# Changing a minibinder against an E. coli FadR/GntR family regulator

The binder covers a largely helical surface on a FadR/GntR family transcriptional regulator from Escherichia coli. Phenylalanine, valine, leucine and alanine side chains form a hydrophobic patch there, with charged residues alongside. All structures and binding effects described here are inferred by computation, and none is observed in an experiment.

Target sequence: MQSGFDISEFTEARILVECAIIPLATRRIFPAMLSKLENELRLIEENADNPQIADQHDRDFHLLLLQASGNRVLQVFSDVLIAYFEKTRESLPDNDCQYFLDTASKQREILSYIKKGDAQMASELMRVHLLEKKI

Starting binder, 75 residues: SAERIARRIREMHAELRAATGPPSEQKKADNVALLVATRAAMIVVPLHPEPLAELRRIERDLERRVAYYERALGN

Predicted complex (target, then binder):
């Protein structure tokens, strides 16, 4: 429990929070925030062969969505998510470009539906994405 | 840091407990969100025994509060 780390239990928490914030983010997102999200996706792709850098931009994409939701209670989860990415860093696939290219591709699809105002589809794609992630 | 995360959970819990007014879907959602964040912190963050015990007390209180909102809102 406290001494153990349960990725599947944490994935359930991520799904509950990160899918729930998408309707809020979709309504509240503005052009400057969209640009930041798109920039993080580009940086994942450009650094797909450098896991430490790509992973940081994967994290930052999710933190920006939490921020875009505008909910103060959810800011607590941002700190926990940061700790999660730090804890899982040593488990990243070494020299696996495709892992990060796939991550960016799925997150681009999520963002495309947010941009269209289709929060329901964006939220479902986030749920599937988080279930399929190894870490 | 672990201490910072535990402190933020404690502070947010106190804010939610201090909120007045009738039950609402928003109040339920806020308590559920903090409950999830509190459980997630206990999974990920290495906590000394005292902060861990505090988070478990907060978890139990949030469970009671969520159950209250479920009953009050007809869930």
């Amino acid at each position: 429990m406290q001494s153990g780390f349960d990725i599947s239990e944490f994935t359930e928490a991520r799904i509950l929070v990160e899918c729930a914030i998408i309707p809020l983010a979709t309504r509240r997102i503005f052009p400057a925030m969209l640009s930041k999200l798109e920039n993080e996706l580009r940086l994942i792709e450009e650094n797909a062969d450098n896991p430490q850098i790509a992973d940081q931009h994967d994290r930052d994409f999710h933190l920006l969505l939490l921020q875009a939701s505008g909910n103060r209670v959810l800011q607590v989860f941002s700190d926990v998510l940061i700790a999660y990415f730090e804890k899982t860093r040593e488990s990243l696939p070494d020299n696996d470009c495709q892992y990060f290219l796939d991550t960016a591709s799925k997150q681009r699809e999520i963002l495309s539906y947010i941009k269209k105002g289709d929060a329901q589809m964006a939220s479902e794609l986030m749920r599937v994405h988080l279930l399929e992630k190894k870490i | 840091s672990a201490e910072r995360i535990a402190r933020r959970i404690r502070e947010m819990h106190a804010e939610l407990r201090a909120a007045t007014g009738p039950p609402s879907e928003q109040k339920k959602a806020d308590n559920v969100a903090l409950l999830v964040a509190t459980r997630a912190a206990m999974i990920v963050v290495p906590l000394h025994p005292e902060p861990l015990a505090e988070l478990r007390r907060i978890e139990r209180d949030l469970e009671r509060r969520v159950a209250y909102y479920e009953r009050a809102l007809g869930n």

At the start, the binder's second helix lays A33, L34, V36, A37, A40, I43 and V44 along the patch. Its first helix adds packing through I5, I9 and M12, along with salt bridges from R4 and R8 to target D79 and from E15 to target R72. Each mutant is compared with the baseline, the best design so far.

## P46→S

Predicted binding is stronger with P46→S. Neither proline nor serine at this binder loop position keeps a steady contact with the target, but elsewhere binder A41 gains packing against target V80, and binder V44 against target K87. Serine allows more backbone freedom than proline, though the contacts do not establish a cause. S46 enters the baseline.

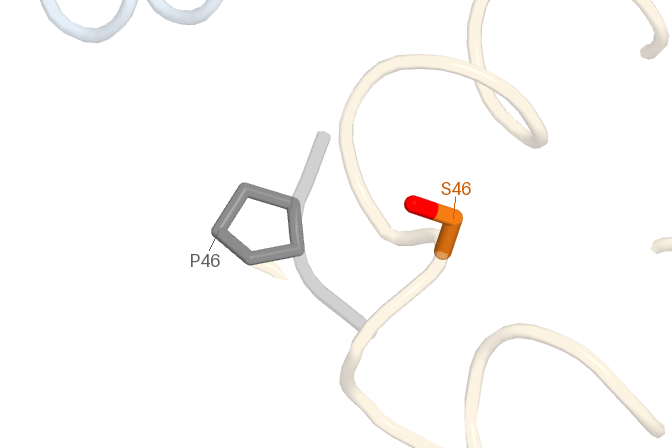
P46→S, with the old binder laid onto the new pose, the old side chain gray and the new one orange; target residues, blue in close-ups, are too distant to be drawn here. In every panel, a dashed line is a polar contact in that particular model; the text goes by what most predictions agree on, which may be fewer bonds.

## I43→K

I43→K is predicted to weaken binding greatly. In the binder's second helix, isoleucine rests against target E9 and F10. Lysine forms a salt bridge with E9 but leaves F10, while binder A41 and V44 lose touch with target V80 and Y84, respectively. The charge pair seems a poor trade for hydrophobic packing, and I43 stays.

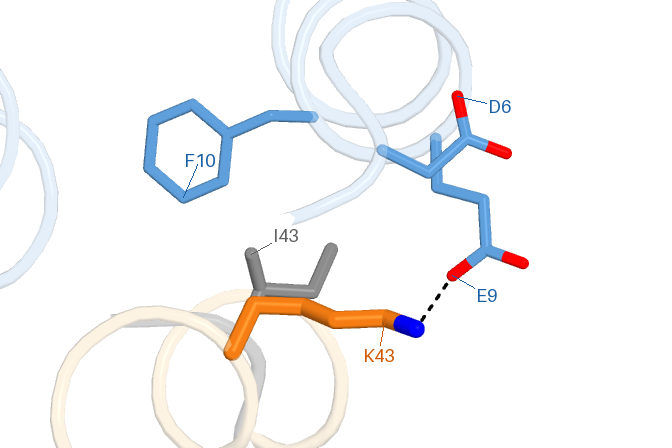
I43→K beside target D6, E9 and F10.

## V44→Q

With V44→Q, the modelled interaction gets much weaker. Valine, near the end of the binder's second helix, contacts target F10, A83, Y84 and K87. Glutamine keeps F10 and Y84 and hydrogen-bonds to the Y84 backbone, but gives up A83 and K87. Burying a polar amide probably costs more than that bond returns, so the baseline keeps valine.

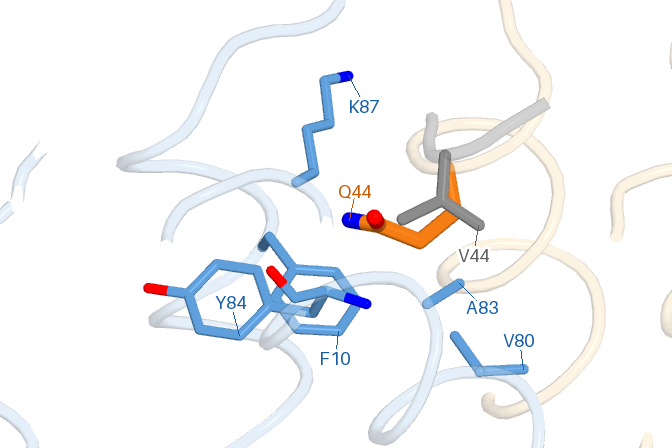
V44→Q among target F10, V80, A83, Y84 and K87.

## A41→L

Predicted binding is far weaker after A41→L. Both side chains reach from the binder's second helix to target V80, but with leucine, binder I43 loses target F10 and binder V44 loses target K87. The extra bulk may prop the helix away from the surface. Alanine remains.

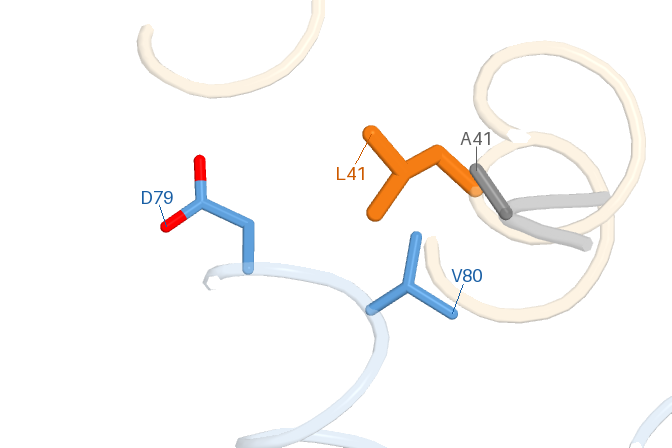
A41→L next to target D79 and V80.

## M12→Q + L16→V

Together, M12→Q + L16→V are predicted to weaken binding sharply. In the binder's first helix, M12 lies against target R72, V73 and V76, while L16 just grazes V73. The mutant cannot be placed reliably on the target, so its contacts are unknown, and this pair alone cannot show which change is responsible. Neither is kept.

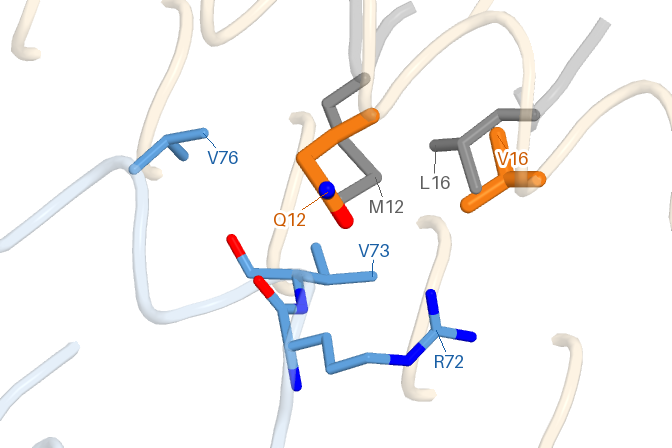
M12→Q + L16→V with target R72, V73 and V76.

## V36→I + L47→D

The modelled interaction gets stronger with V36→I + L47→D. On the binder's second helix, V36 touches target A13, L16 and V17, whereas I36 settles against L16 alone. In the binder's loop, L47 has no lasting partner, and D47 forms a salt bridge with target K87. Either the added hydrophobic volume or the charge pairing could help, and both changes go forward without separate credit.

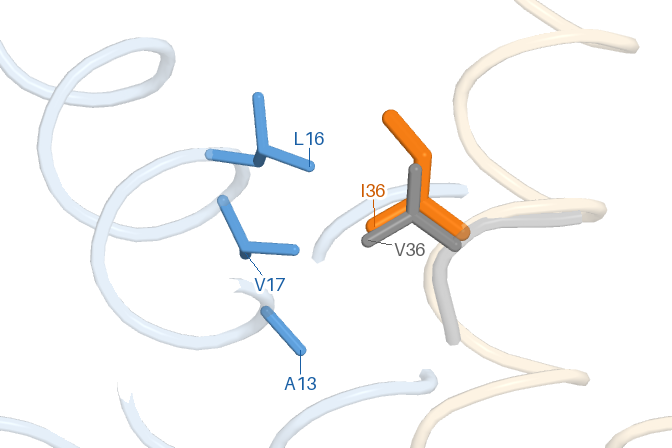
V36→I near target A13, L16 and V17.

## S46→P

S46→P leaves predicted binding about the same. This loop position again has no steady target contact with either residue. Binder I36 gains target A13, binder I9 loses target V76, and binder V44 and D47 both let go of target K87. Serine's earlier advantage therefore seems to depend on the surrounding sequence, and the D47 salt bridge looks dispensable. The baseline retains S46.

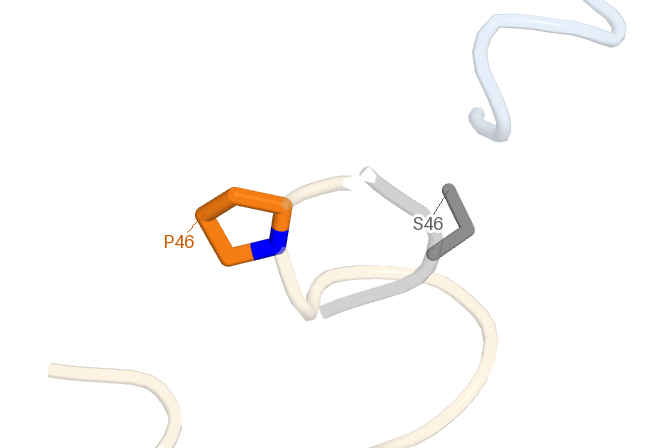
S46→P, with the old binder laid onto the new pose and no target residue near enough to draw.

## M12→Q

On its own, M12→Q is predicted to weaken binding. Glutamine holds on to target V76 but loses methionine's contacts with R72 and V73, although binder L34 now reaches V73. Methionine's flexible, nonpolar chain probably suits these valines better than an amide does. The drop is smaller than with M12→Q + L16→V, though the baseline has since changed. M12 stays.

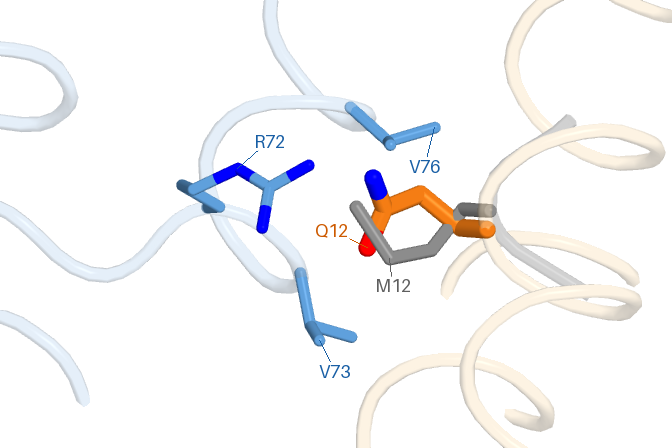
M12→Q facing target R72, V73 and V76.

## L16→A

Predicted binding is much weaker with L16→A. Binder L16 only brushes target V73, and alanine has no steady contact, a difference too small to explain the result. Leucine may support the binder's own fold or the position of its first helix, which would also fit the loss seen when L16→V accompanies M12→Q. Leucine is retained.

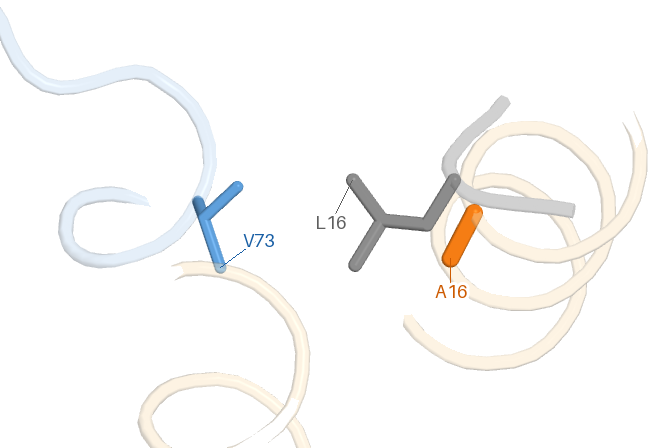
L16→A near target V73.

## A41→I

The modelled interaction gets far weaker with A41→I. Alanine makes only light contact with target V80 in this baseline, and the isoleucine mutant has no dependable bound arrangement to inspect. As with leucine, a lack of room is a plausible cause, and the change is dropped.

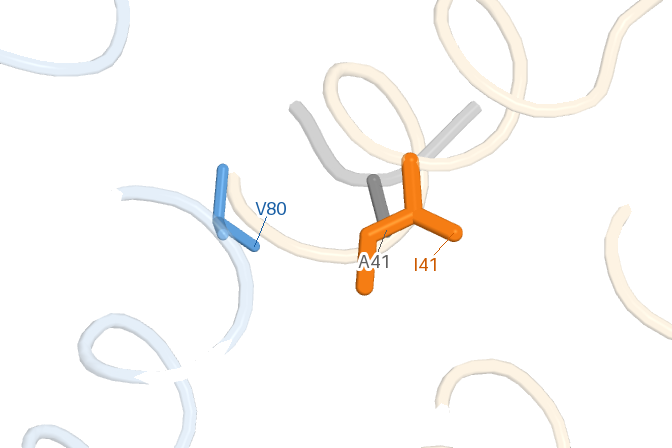
A41→I beside target V80.

## A37→I

A37→I is predicted to strengthen binding. Alanine, in the binder's second helix, only skims target V76, F77 and V80, whereas isoleucine packs against L74, V76 and F77. In exchange, binder I9, A33 and A40 lose their respective contacts with target V76, L74 and F77. Isoleucine appears to fit this hydrophobic spot, partly by taking over packing from other residues. It joins the baseline.

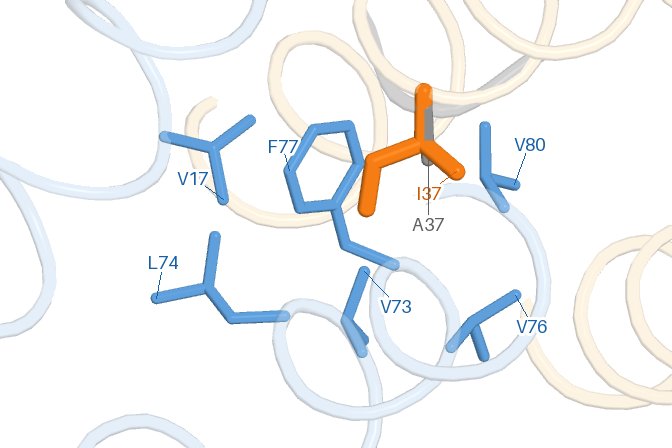
A37→I among target V17, V73, L74, V76, F77 and V80.

## I37→W

After I37→W, predicted binding is far weaker. Tryptophan keeps target L74, V76 and F77, and adds both packing against V73 and a hydrogen bond to its backbone. Binder V44 also gains a backbone hydrogen bond to target K87, but binder A41 loses target V80. Despite the added contacts, the large ring may keep the helix from seating well. I37 stays.

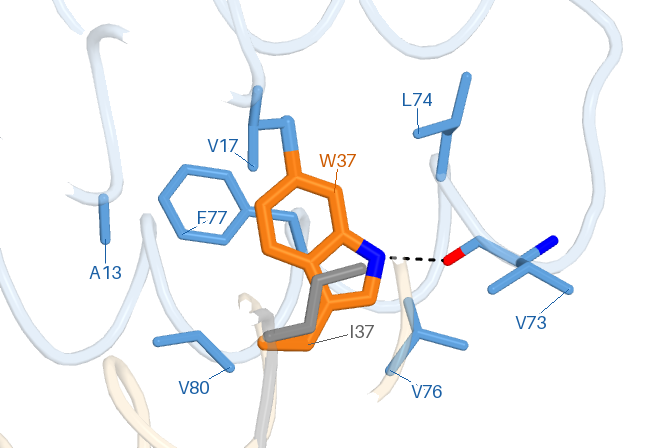
I37→W with nearby target residues, including V73, L74, V76 and F77.

## A40→G + A41→E

The pair A40→G + A41→E makes the modelled interaction much weaker. Binder A40 sits against target F10, while glycine only grazes F10, A13 and V80. Glutamate at 41 still meets target V80, placing a charge against a nonpolar side chain. Binder R4 and I5 lose packing with target D79 and V80, and binder V44 swaps its packing against target K87 for a backbone hydrogen bond. Glycine may loosen the helix and glutamate may crowd the interface, but their effects cannot be separated. Both are discarded.

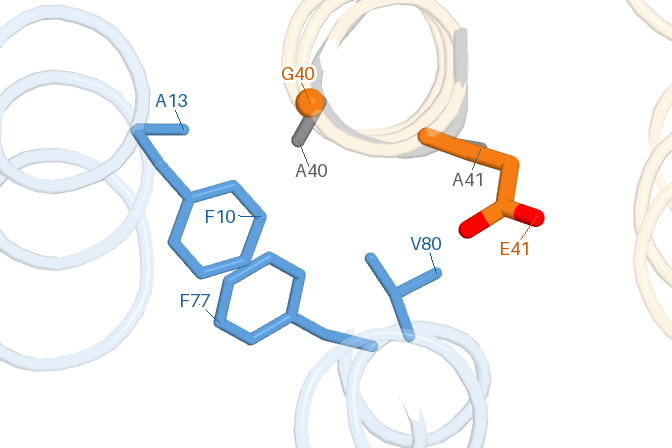
A40→G + A41→E opposite target F10, A13, F77 and V80.

## A41→V

A41→V is predicted to weaken binding greatly. Valine preserves alanine's contact with target V80, yet binder V44 loses target A83 and Y84, and binder R4 loses its packing against target D79. Even a modest enlargement seems to disturb the surrounding interface, consistent with every other replacement at 41. The baseline keeps alanine.

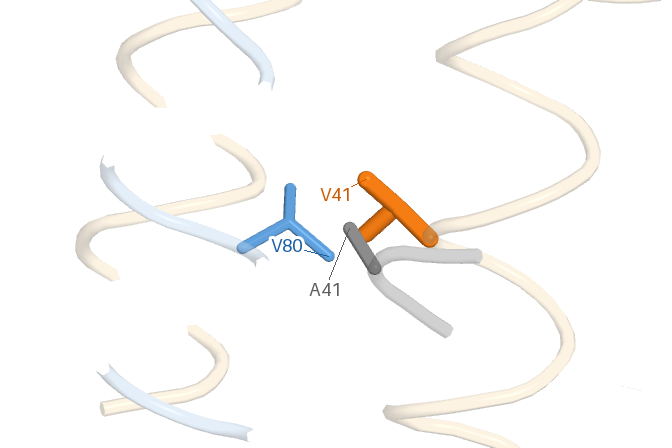
A41→V next to target V80.

## I9→A

Predicted binding is essentially unchanged by I9→A. In this baseline, the isoleucine on the binder's first helix makes only glancing contact with target V76, and alanine does the same. Its bulk apparently contributes little here, but with no gain from removing it, I9 remains.

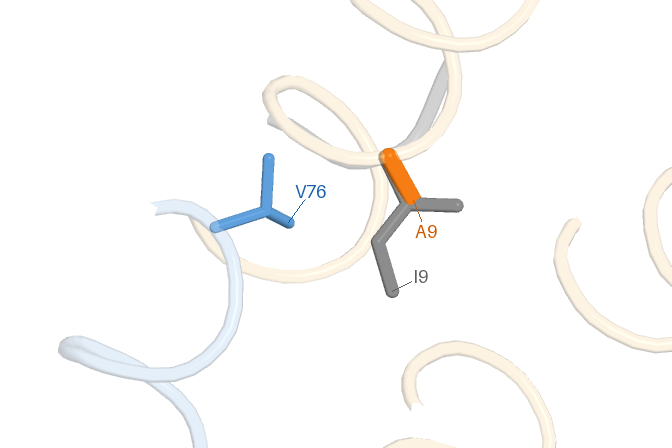
I9→A near target V76.

## A40→I + V44→Y

With A40→I + V44→Y, the modelled interaction gets far weaker. Isoleucine at 40 extends alanine's contact with target F10 to A13 and F77. Tyrosine at 44 keeps target F5, A83 and K87 but loses F10 and Y84. Binder R4, A41 and I43 also lose packing against target D79, V80 and F10, respectively. The larger side chains, a helical turn apart, may overfill the space around F10, though neither can be blamed alone. Neither goes forward.

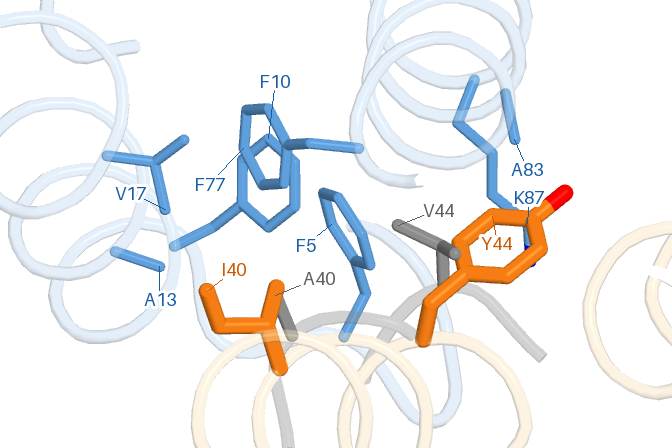
A40→I + V44→Y with target F5, F10, A13, V17, F77, A83 and K87.

## I37→S

The modelled interaction stays about level with I37→S. Serine gives up isoleucine's packing against target L74, V76 and F77 and merely brushes V76, F77 and V80. Meanwhile, binder A33 and L34 pick up target L74 and V76, and binder V44 gains a backbone hydrogen bond to target K87. These neighbours may compensate, so hydrophobic bulk at 37 does not appear essential. The contacts do not explain why serine matches isoleucine when alanine falls short. I37 is kept.

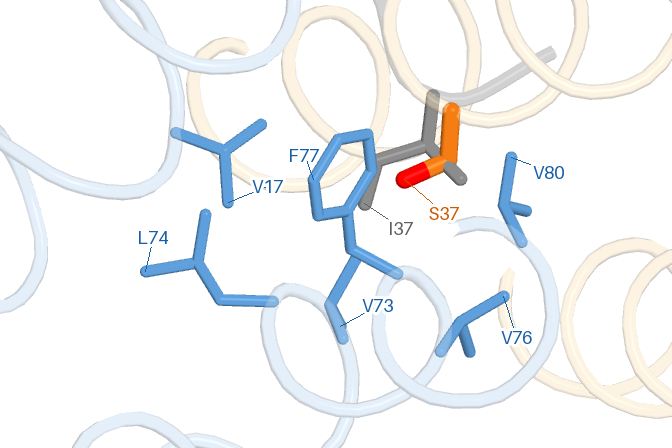
I37→S among target V17, V73, L74, V76, F77 and V80.

## V44→F

Predicted binding is weaker with V44→F. Phenylalanine retains valine's contacts with target F5, F10, A83, Y84 and K87 and also reaches V80. However, binder I5 and A41 both lose V80, and the salt bridge from binder D47 to target K87 disappears. The ring suits the nonpolar setting but probably displaces its neighbours. Valine stays.

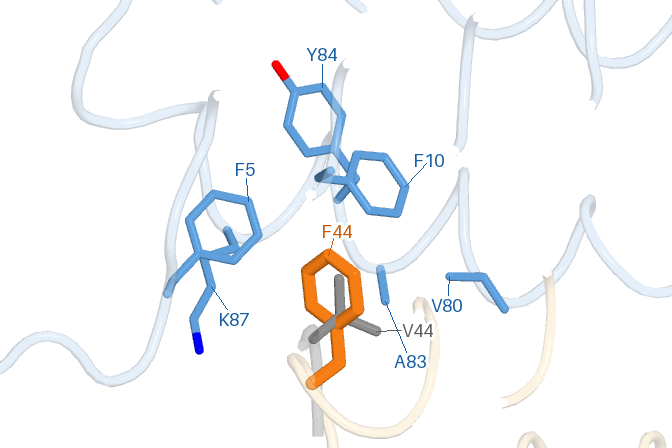
V44→F beside target F5, F10, V80, A83, Y84 and K87.

## H13→L + D47→F

H13→L + D47→F has little effect on predicted binding. Position 13, in the binder's first helix, makes no steady target contact as either histidine or leucine. In the loop, phenylalanine replaces the salt bridge to target K87 with a faint touch on target Q2. This again suggests that the bridge is optional, although the two changes could offset each other. The baseline is unchanged.

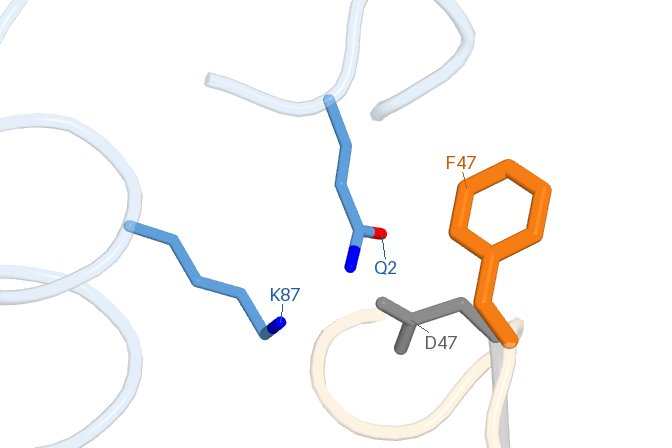
D47→F with target Q2 and K87.

## The resulting design

The best design overall carries V36→I + A37→I + P46→S + L47→D. Its predicted binding is far stronger than that of the starting binder, and its interface is modelled with confidence.

Final binder sequence: SAERIARRIREMHAELRAATGPPSEQKKADNVALLIITRAAMIVVSDHPEPLAELRRIERDLERRVAYYERALGN

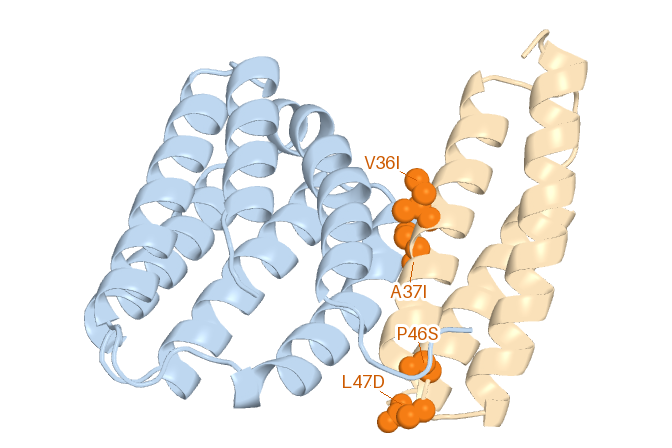
The whole final complex, with the target pale blue, the binder pale orange and the side chains that differ from the start shown as orange spheres.

## What this target wants from a binder

The predictions favor a closely fitted, mostly nonpolar second helix. Binder I36 covers target A13 and L16, I37 covers L74, V76 and F77, and A40 and A41 lie against F10 and V80. Binder I43 meets target F5, E9 and F10, while V44 spans F5, F10, A83, Y84 and K87. Alanine is favored at 41, isoleucine over lysine at 43, and compact, hydrophobic valine at 44. Position 37 accepts isoleucine or serine.

On the first helix, the predictions favor methionine at 12, against target R72, V73 and V76, and leucine at 16 despite its minimal contact. Binder R4 and R8 pair with target D79, and binder E15 with target R72, though no mutant tests these charges. Binder positions 9, 13, 46 and 47 appear more tolerant in the later baselines.

The changes to avoid are anything larger than alanine at 41, tryptophan at 37, glutamine or an aromatic ring at 44, lysine at 43, glutamine at 12 and a shortened side chain at 16. On this surface, the predictions favor preserving the fit of the whole helix over adding a local contact that disturbs it.